Biochemist: The target is the replication initiator A N-terminal domain-containing protein from Lachnospiraceae (possibly one domain of it), and the binder is a nanobody. Each chain is numbered sequentially as shown.
Target sequence: MGLNYFYKHQAEQYSFIRIPKAMMTEDIFSSLSVEAKVLYGMLLDIMSNSQKDRWIDDKNRVFITYPINKIREDLGVSKGKAIECLQELEEIGLISKKHRGQGKPDFIYVKSFMVEPKVATNGF
Starting nanobody, our first template: EVQLVESGGGLVQAGGSLRLSCAASGRTFGLIKMGWFRQAPGKERTFVARIKWRSGDTYYADSVKGRFTISRDNAKNTVYLQMNSLKPEDTAIYYCAARVPGRDLTEVIYWGQGTQVTVSS
Both the structures and the binding outcomes here are computed estimates from modelled interfaces; none has been measured. The first step pairs arginine 27 to histidine, in CDR1, with alanine 98 to tryptophan, in CDR3. Arg27 forms a salt bridge and a hydrogen bond with the target's Glu91, while Ala98 only brushes its Phe124. How does the pair fare?

Structural biologist: It is predicted to be deleterious, so the template stays. His27 still hydrogen-bonds to Glu91 but loses the salt bridge, and Trp98 gains nothing beyond the same light touch on Phe124. Histidine, mostly uncharged at neutral pH, is probably a weaker partner for a glutamate, though the swaps weren't separated.

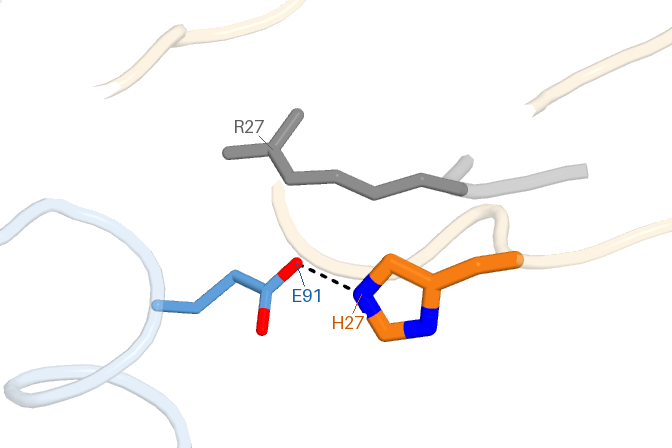
Arginine 27 to histidine beside the target's Glu91, with the old side chain in gray, the new one in orange and the target in blue. The close-ups each come from a single predicted structure, whose polar contacts are dashed; some don't hold up in repeat predictions, and the text doesn't count them.

Biochemist: Next, tyrosine 59 to glycine in CDR2 comes with arginine 103 to histidine in CDR3. Tyr59 packs against the target's Gly123; Arg103 grazes Glu90 and Ile92.

Structural biologist: The calculation sees a neutral change, and the template is kept. Neither new residue holds a steady contact, and the Arg27 salt bridge to Glu91 disappears too. The contacts don't explain why so little is lost.

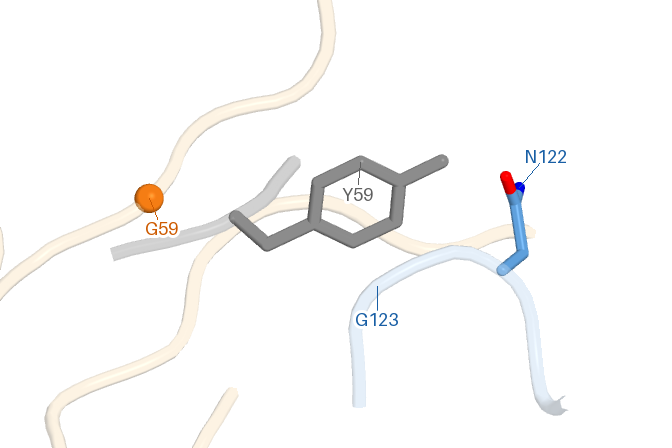
Tyrosine 59 to glycine, near Asn122 and Gly123 of the target.

Biochemist: Then glycine 30 to alanine in CDR1, together with arginine 99 to histidine in CDR3. Gly30 barely meets the target's Ser31. Arg99 lies over Phe124 and its side chain hydrogen-bonds to that residue's backbone.

Structural biologist: Predicted affinity falls, and neither swap is adopted. The model gives no reliable placement for the variant, so new contacts can't be read. One plausible cause is that the shorter histidine can't replace arginine's reach to Phe124, but the pairing leaves this open.

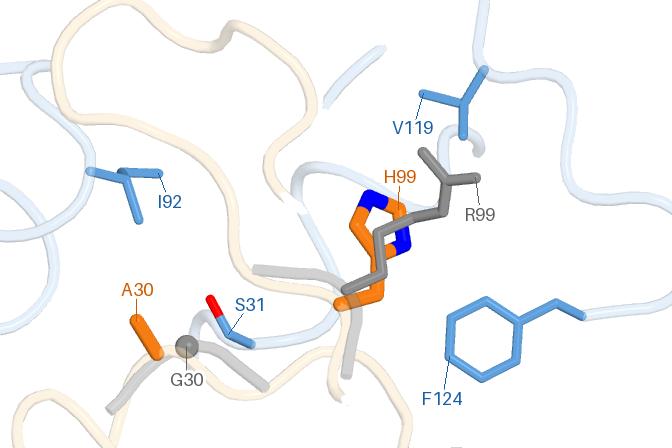
Arginine 99 to histidine and glycine 30 to alanine, with the target's Ser31, Ile92, Val119 and Phe124.

Biochemist: What about glycine 35 to aspartate, at the end of CDR1, with arginine 103 to phenylalanine? Gly35 sits lightly against the target's Phe124, and Arg103 again grazes Glu90 and Ile92.

Structural biologist: The calculation strongly disfavors it, and the template is unchanged. The modelled pose is too uncertain to describe. A negative charge beside aromatic Phe124 is a likely problem, but phenylalanine 103 can't be cleared.

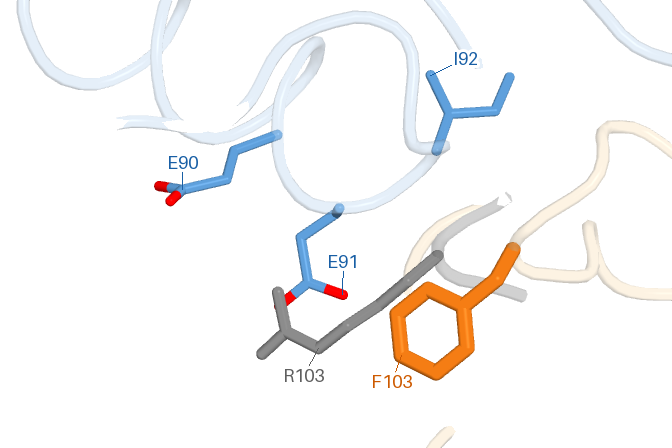
Arginine 103 to phenylalanine, near Glu90, Glu91 and Ile92 of the target.

Biochemist: This step joins glycine 30 to phenylalanine with leucine 105 to serine in CDR3. Leu105 nestles among the target's Ile28, Phe29, Ile92 and Phe113, while Gly30 just meets Ser31.

Structural biologist: Predicted affinity falls sharply, so both swaps are dropped. Again there is no trustworthy pose. Small, polar serine probably can't fill in for leucine among those nonpolar residues, although the step doesn't isolate it.

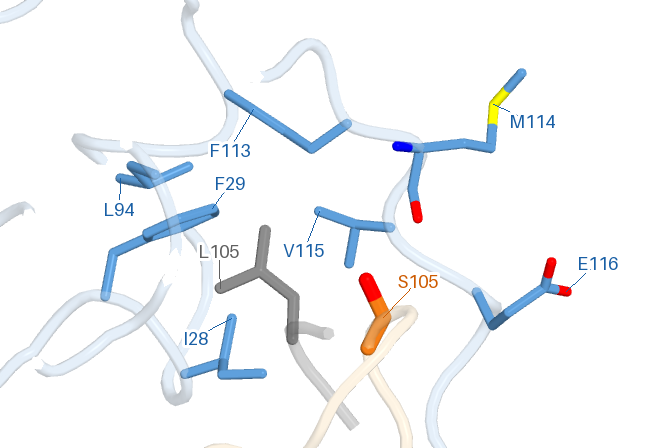
Leucine 105 to serine, laid onto the template's pose, with the target's Ile28, Phe29, Leu94, Phe113, Met114, Val115 and Glu116.

Biochemist: Now arginine 54 to lysine in CDR2, plus arginine 103 to tyrosine. Arg54 uses its side chain to hydrogen-bond to the backbone of the target's Ser30 and Ser31; Arg103 has only its loose touch on Glu90 and Ile92.

Structural biologist: In silico the pair underperforms by a wide margin, and the template stands. The pose is unresolved. Lysine keeps the positive charge but has fewer hydrogen-bonding groups, which may matter here; tyrosine 103 could also contribute.

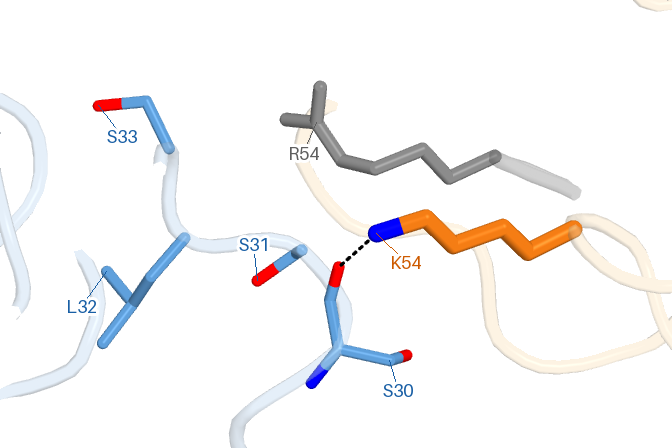
Arginine 54 to lysine, beside Ser30, Ser31, Leu32 and Ser33 of the target.

Biochemist: The next pair is lysine 52 to methionine in CDR2 and aspartate 104 to glycine in CDR3. Lys52 makes a salt bridge with the target's Asp27, and Asp104 has no steady contact.

Structural biologist: This one is predicted to be beneficial, so Met52 and Gly104 enter the template. Met52 packs against Asp27 without the salt bridge, Gly104 touches nothing steadily, and Arg54 picks up Ser33 while losing its bond to Ser30. These contacts don't explain the gain, nor show which swap matters.

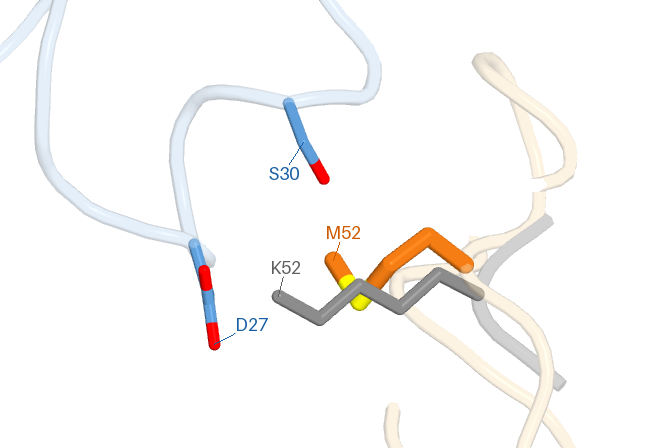
Lysine 52 to methionine, with the target's Asp27 and Ser30.

Biochemist: On that template, proline 101 to alanine is combined with arginine 103 to proline, both in CDR3. Pro101 packs on the target's Ile28 and Ile92; Arg103 now has no steady contact.

Structural biologist: The calculation favors it, and Ala101 and Pro103 are carried forward. Ala101 has a lighter hold on Ile28 and Ile92, and Pro103 skims Glu91, Ile92 and Gly93. Meanwhile Gly104 and Leu105 gain backbone-to-backbone hydrogen bonds with Ile92, which may outweigh the lost packing. The two swaps can't be credited separately.

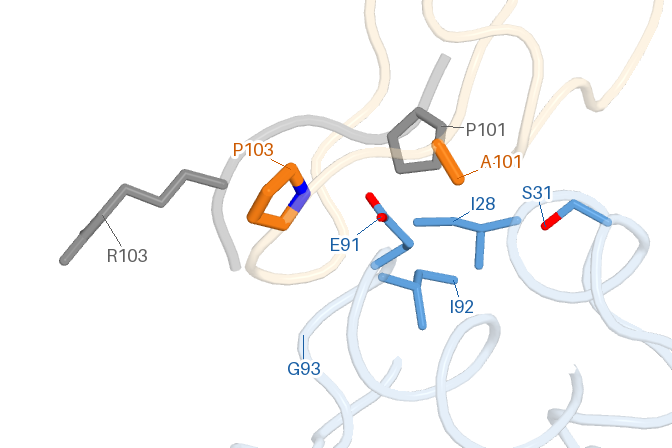
Proline 101 to alanine and arginine 103 to proline, near Ile28, Ser31, Glu91, Ile92 and Gly93 of the target.

Biochemist: Consider alanine 98 to asparagine with glycine 104 to glutamine. Ala98 brushes the target's Phe124, and Gly104 has that backbone bond to Ile92.

Structural biologist: Little changes in the prediction, and the template is retained. Asn98 still only brushes Phe124, and Gln104 keeps the bond to Ile92. That makes sense, since a backbone bond needs no particular side chain.

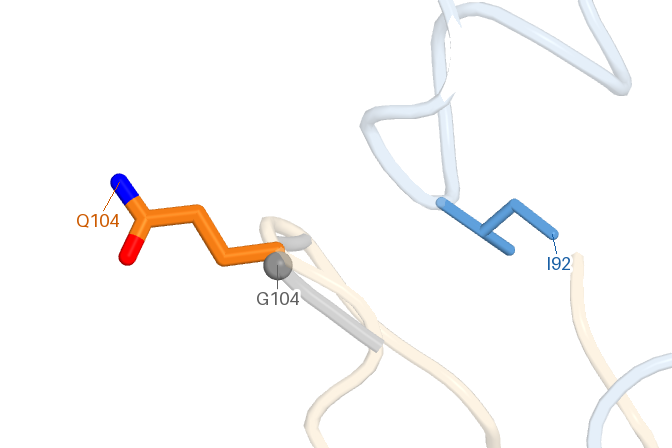
Glycine 104 to glutamine, beside the target's Ile92.

Biochemist: Here is a single swap, glycine 30 to leucine. Gly30 has only slight contact with the target's Ser31.

Structural biologist: Predicted affinity rises, and Leu30 joins the template. It packs against Ser31, Glu88, Glu91 and Ile92, while Phe29 reaches Gln87 as well. The likely benefit is added nonpolar surface, particularly against Ile92.

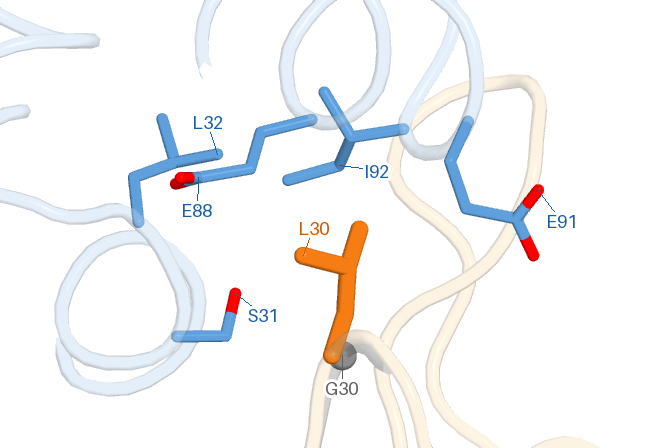
Glycine 30 to leucine, among Ser31, Leu32, Glu88, Glu91 and Ile92 of the target.

Biochemist: Both leucines then change at once: leucine 30 to phenylalanine and leucine 105 to phenylalanine. Leu30 has the contacts just described. Leu105 packs on the target's Ile28, Phe29, Ile92, Leu94 and Phe113 and bonds to Ile92 through its backbone.

Structural biologist: The pair is predicted to be strongly deleterious, so both leucines remain. Phe30 keeps its neighbors, but Phe105 loses Ile92 altogether, backbone bond included, and Arg54 drops its salt bridge to Glu88. The bulkier ring may fit poorly at 105, though the pairing prevents a firm assignment.

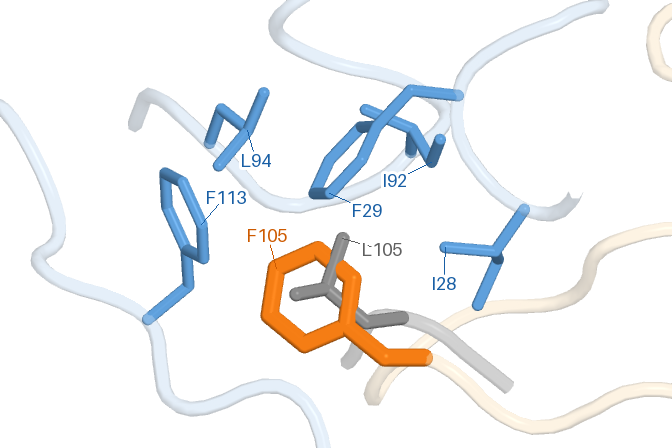
Leucine 105 to phenylalanine, with the target's Ile28, Phe29, Ile92, Leu94 and Phe113.

Biochemist: Still in CDR1, isoleucine 32 to leucine accompanies methionine 34 to glutamate. Ile32 packs on the target's Asp27 and Ile28; Met34 lightly meets Phe124.

Structural biologist: It underperforms badly in silico, and the template doesn't move. Leu32 keeps Ile28 but not Asp27, Glu34 still lightly meets Phe124, and Met52 lets go of Asp27. A charged group replacing a nonpolar one near Phe124 is the likelier fault, but that remains unproven.

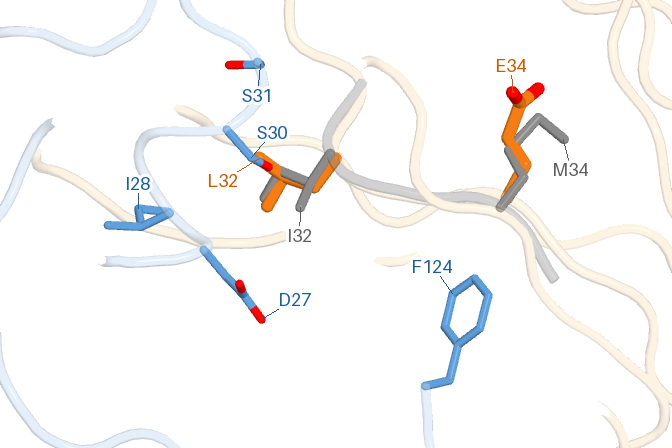
Isoleucine 32 to leucine and methionine 34 to glutamate, near Asp27, Ile28, Ser30, Ser31 and Phe124 of the target.

Biochemist: Leucine 30 to serine comes alone, replacing the side chain that packs on the target's Ser31, Glu88, Glu91 and Ile92.

Structural biologist: The swap is disfavored by the calculation, and Leu30 stays. Ser30 makes only faint contact with Ser31, Glu91 and Ile92, and Phe29 loses Gln87 and Glu88. Serine presumably offers too little nonpolar surface.

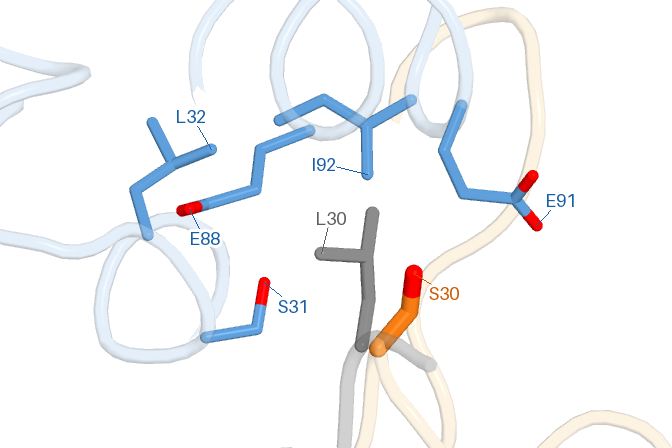
Leucine 30 to serine, with the target's Ser31, Leu32, Glu88, Glu91 and Ile92.

Biochemist: Next door, phenylalanine 29 to glycine is also a single swap. Phe29 packs on the target's Glu84, Gln87, Glu88 and Glu91.

Structural biologist: Predicted affinity is essentially level, so Phe29 is kept. Gly29 merely grazes Ser31 and Glu91. Perhaps an aromatic ring over such polar residues contributes little despite its many contacts.

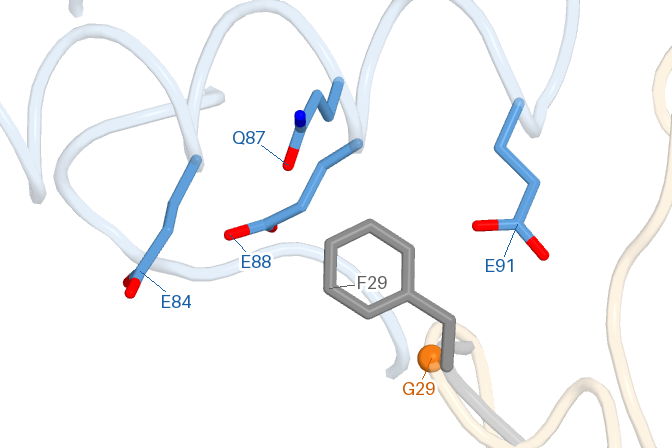
Phenylalanine 29 to glycine, near Glu84, Gln87, Glu88 and Glu91 of the target.

Biochemist: What if phenylalanine 29 to glutamate is joined by arginine 54 to leucine? Phe29 has the same four neighbors. Arg54 bonds to the target's Ser31 backbone, packs on Ser31, Leu32 and Ser33, and forms a salt bridge with Glu88.

Structural biologist: A large predicted loss follows, and neither swap is accepted. The pose is not dependable. Charge offers a reason: glutamate 29 would face other glutamates, while leucine 54 can't pair with Glu88. The two effects remain entangled.

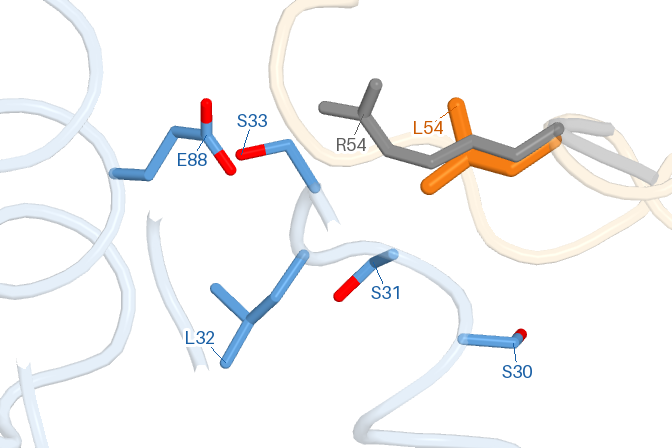
Arginine 54 to leucine, laid onto the template's pose, with the target's Ser30, Ser31, Leu32, Ser33 and Glu88.

Biochemist: And phenylalanine 29 to valine, by itself, against those same four residues?

Structural biologist: It is predicted to be neutral, leaving the template as it was. Val29 packs only on Glu88, while Arg50 and Tyr59 regain contacts with Gly123. As with glycine, losing the ring costs little in the model.

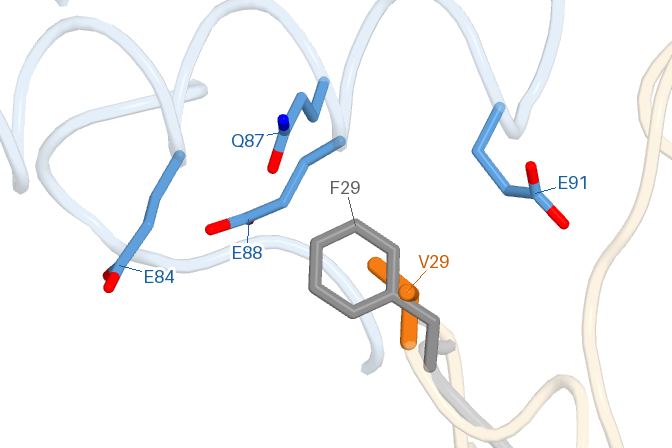
Phenylalanine 29 to valine, beside the target's Glu84, Gln87, Glu88 and Glu91.

Biochemist: Which design is the overall best?

Structural biologist: The template carrying Leu30, Met52, Ala101, Pro103 and Gly104, predicted to outperform the starting nanobody by a large margin.
Best nanobody: EVQLVESGGGLVQAGGSLRLSCAASGRTFLLIKMGWFRQAPGKERTFVARIMWRSGDTYYADSVKGRFTISRDNAKNTVYLQMNSLKPEDTAIYYCAARVAGPGLTEVIYWGQGTQVTVSS

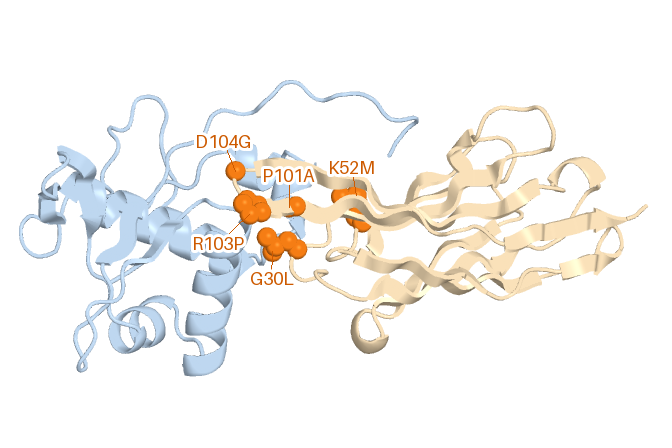
The whole final complex, with the target in pale blue, the binder in pale orange and the side chains that differ from the start as orange spheres.

Biochemist: So what does this target want from a binder?

Structural biologist: The predictions favor a nonpolar CDR1 and CDR3 surface against the target's Ile28, Phe29, Ile92, Leu94 and Phe113. Leucine suits binder position 30, where serine alone is worse. Leucine also looks right at 105, where serine and phenylalanine both accompany large losses, though always with a partner swap. The CDR3 backbone bonds to Ile92 are worth preserving, and position 104 tolerates glycine or glutamine.

Around the target's acidic Glu88 and Glu91, arginine is the safer choice at binder positions 54 and 27; at 99, arginine suits the Phe124 backbone. The evidence there comes from paired swaps, so it is suggestive. Position 52 accepts methionine despite the lost salt bridge, and position 29 tolerates glycine or valine. What to avoid, more tentatively, is new negative charge: glutamate at 29 or 34 and aspartate at 35 each appear in strongly disfavored pairs.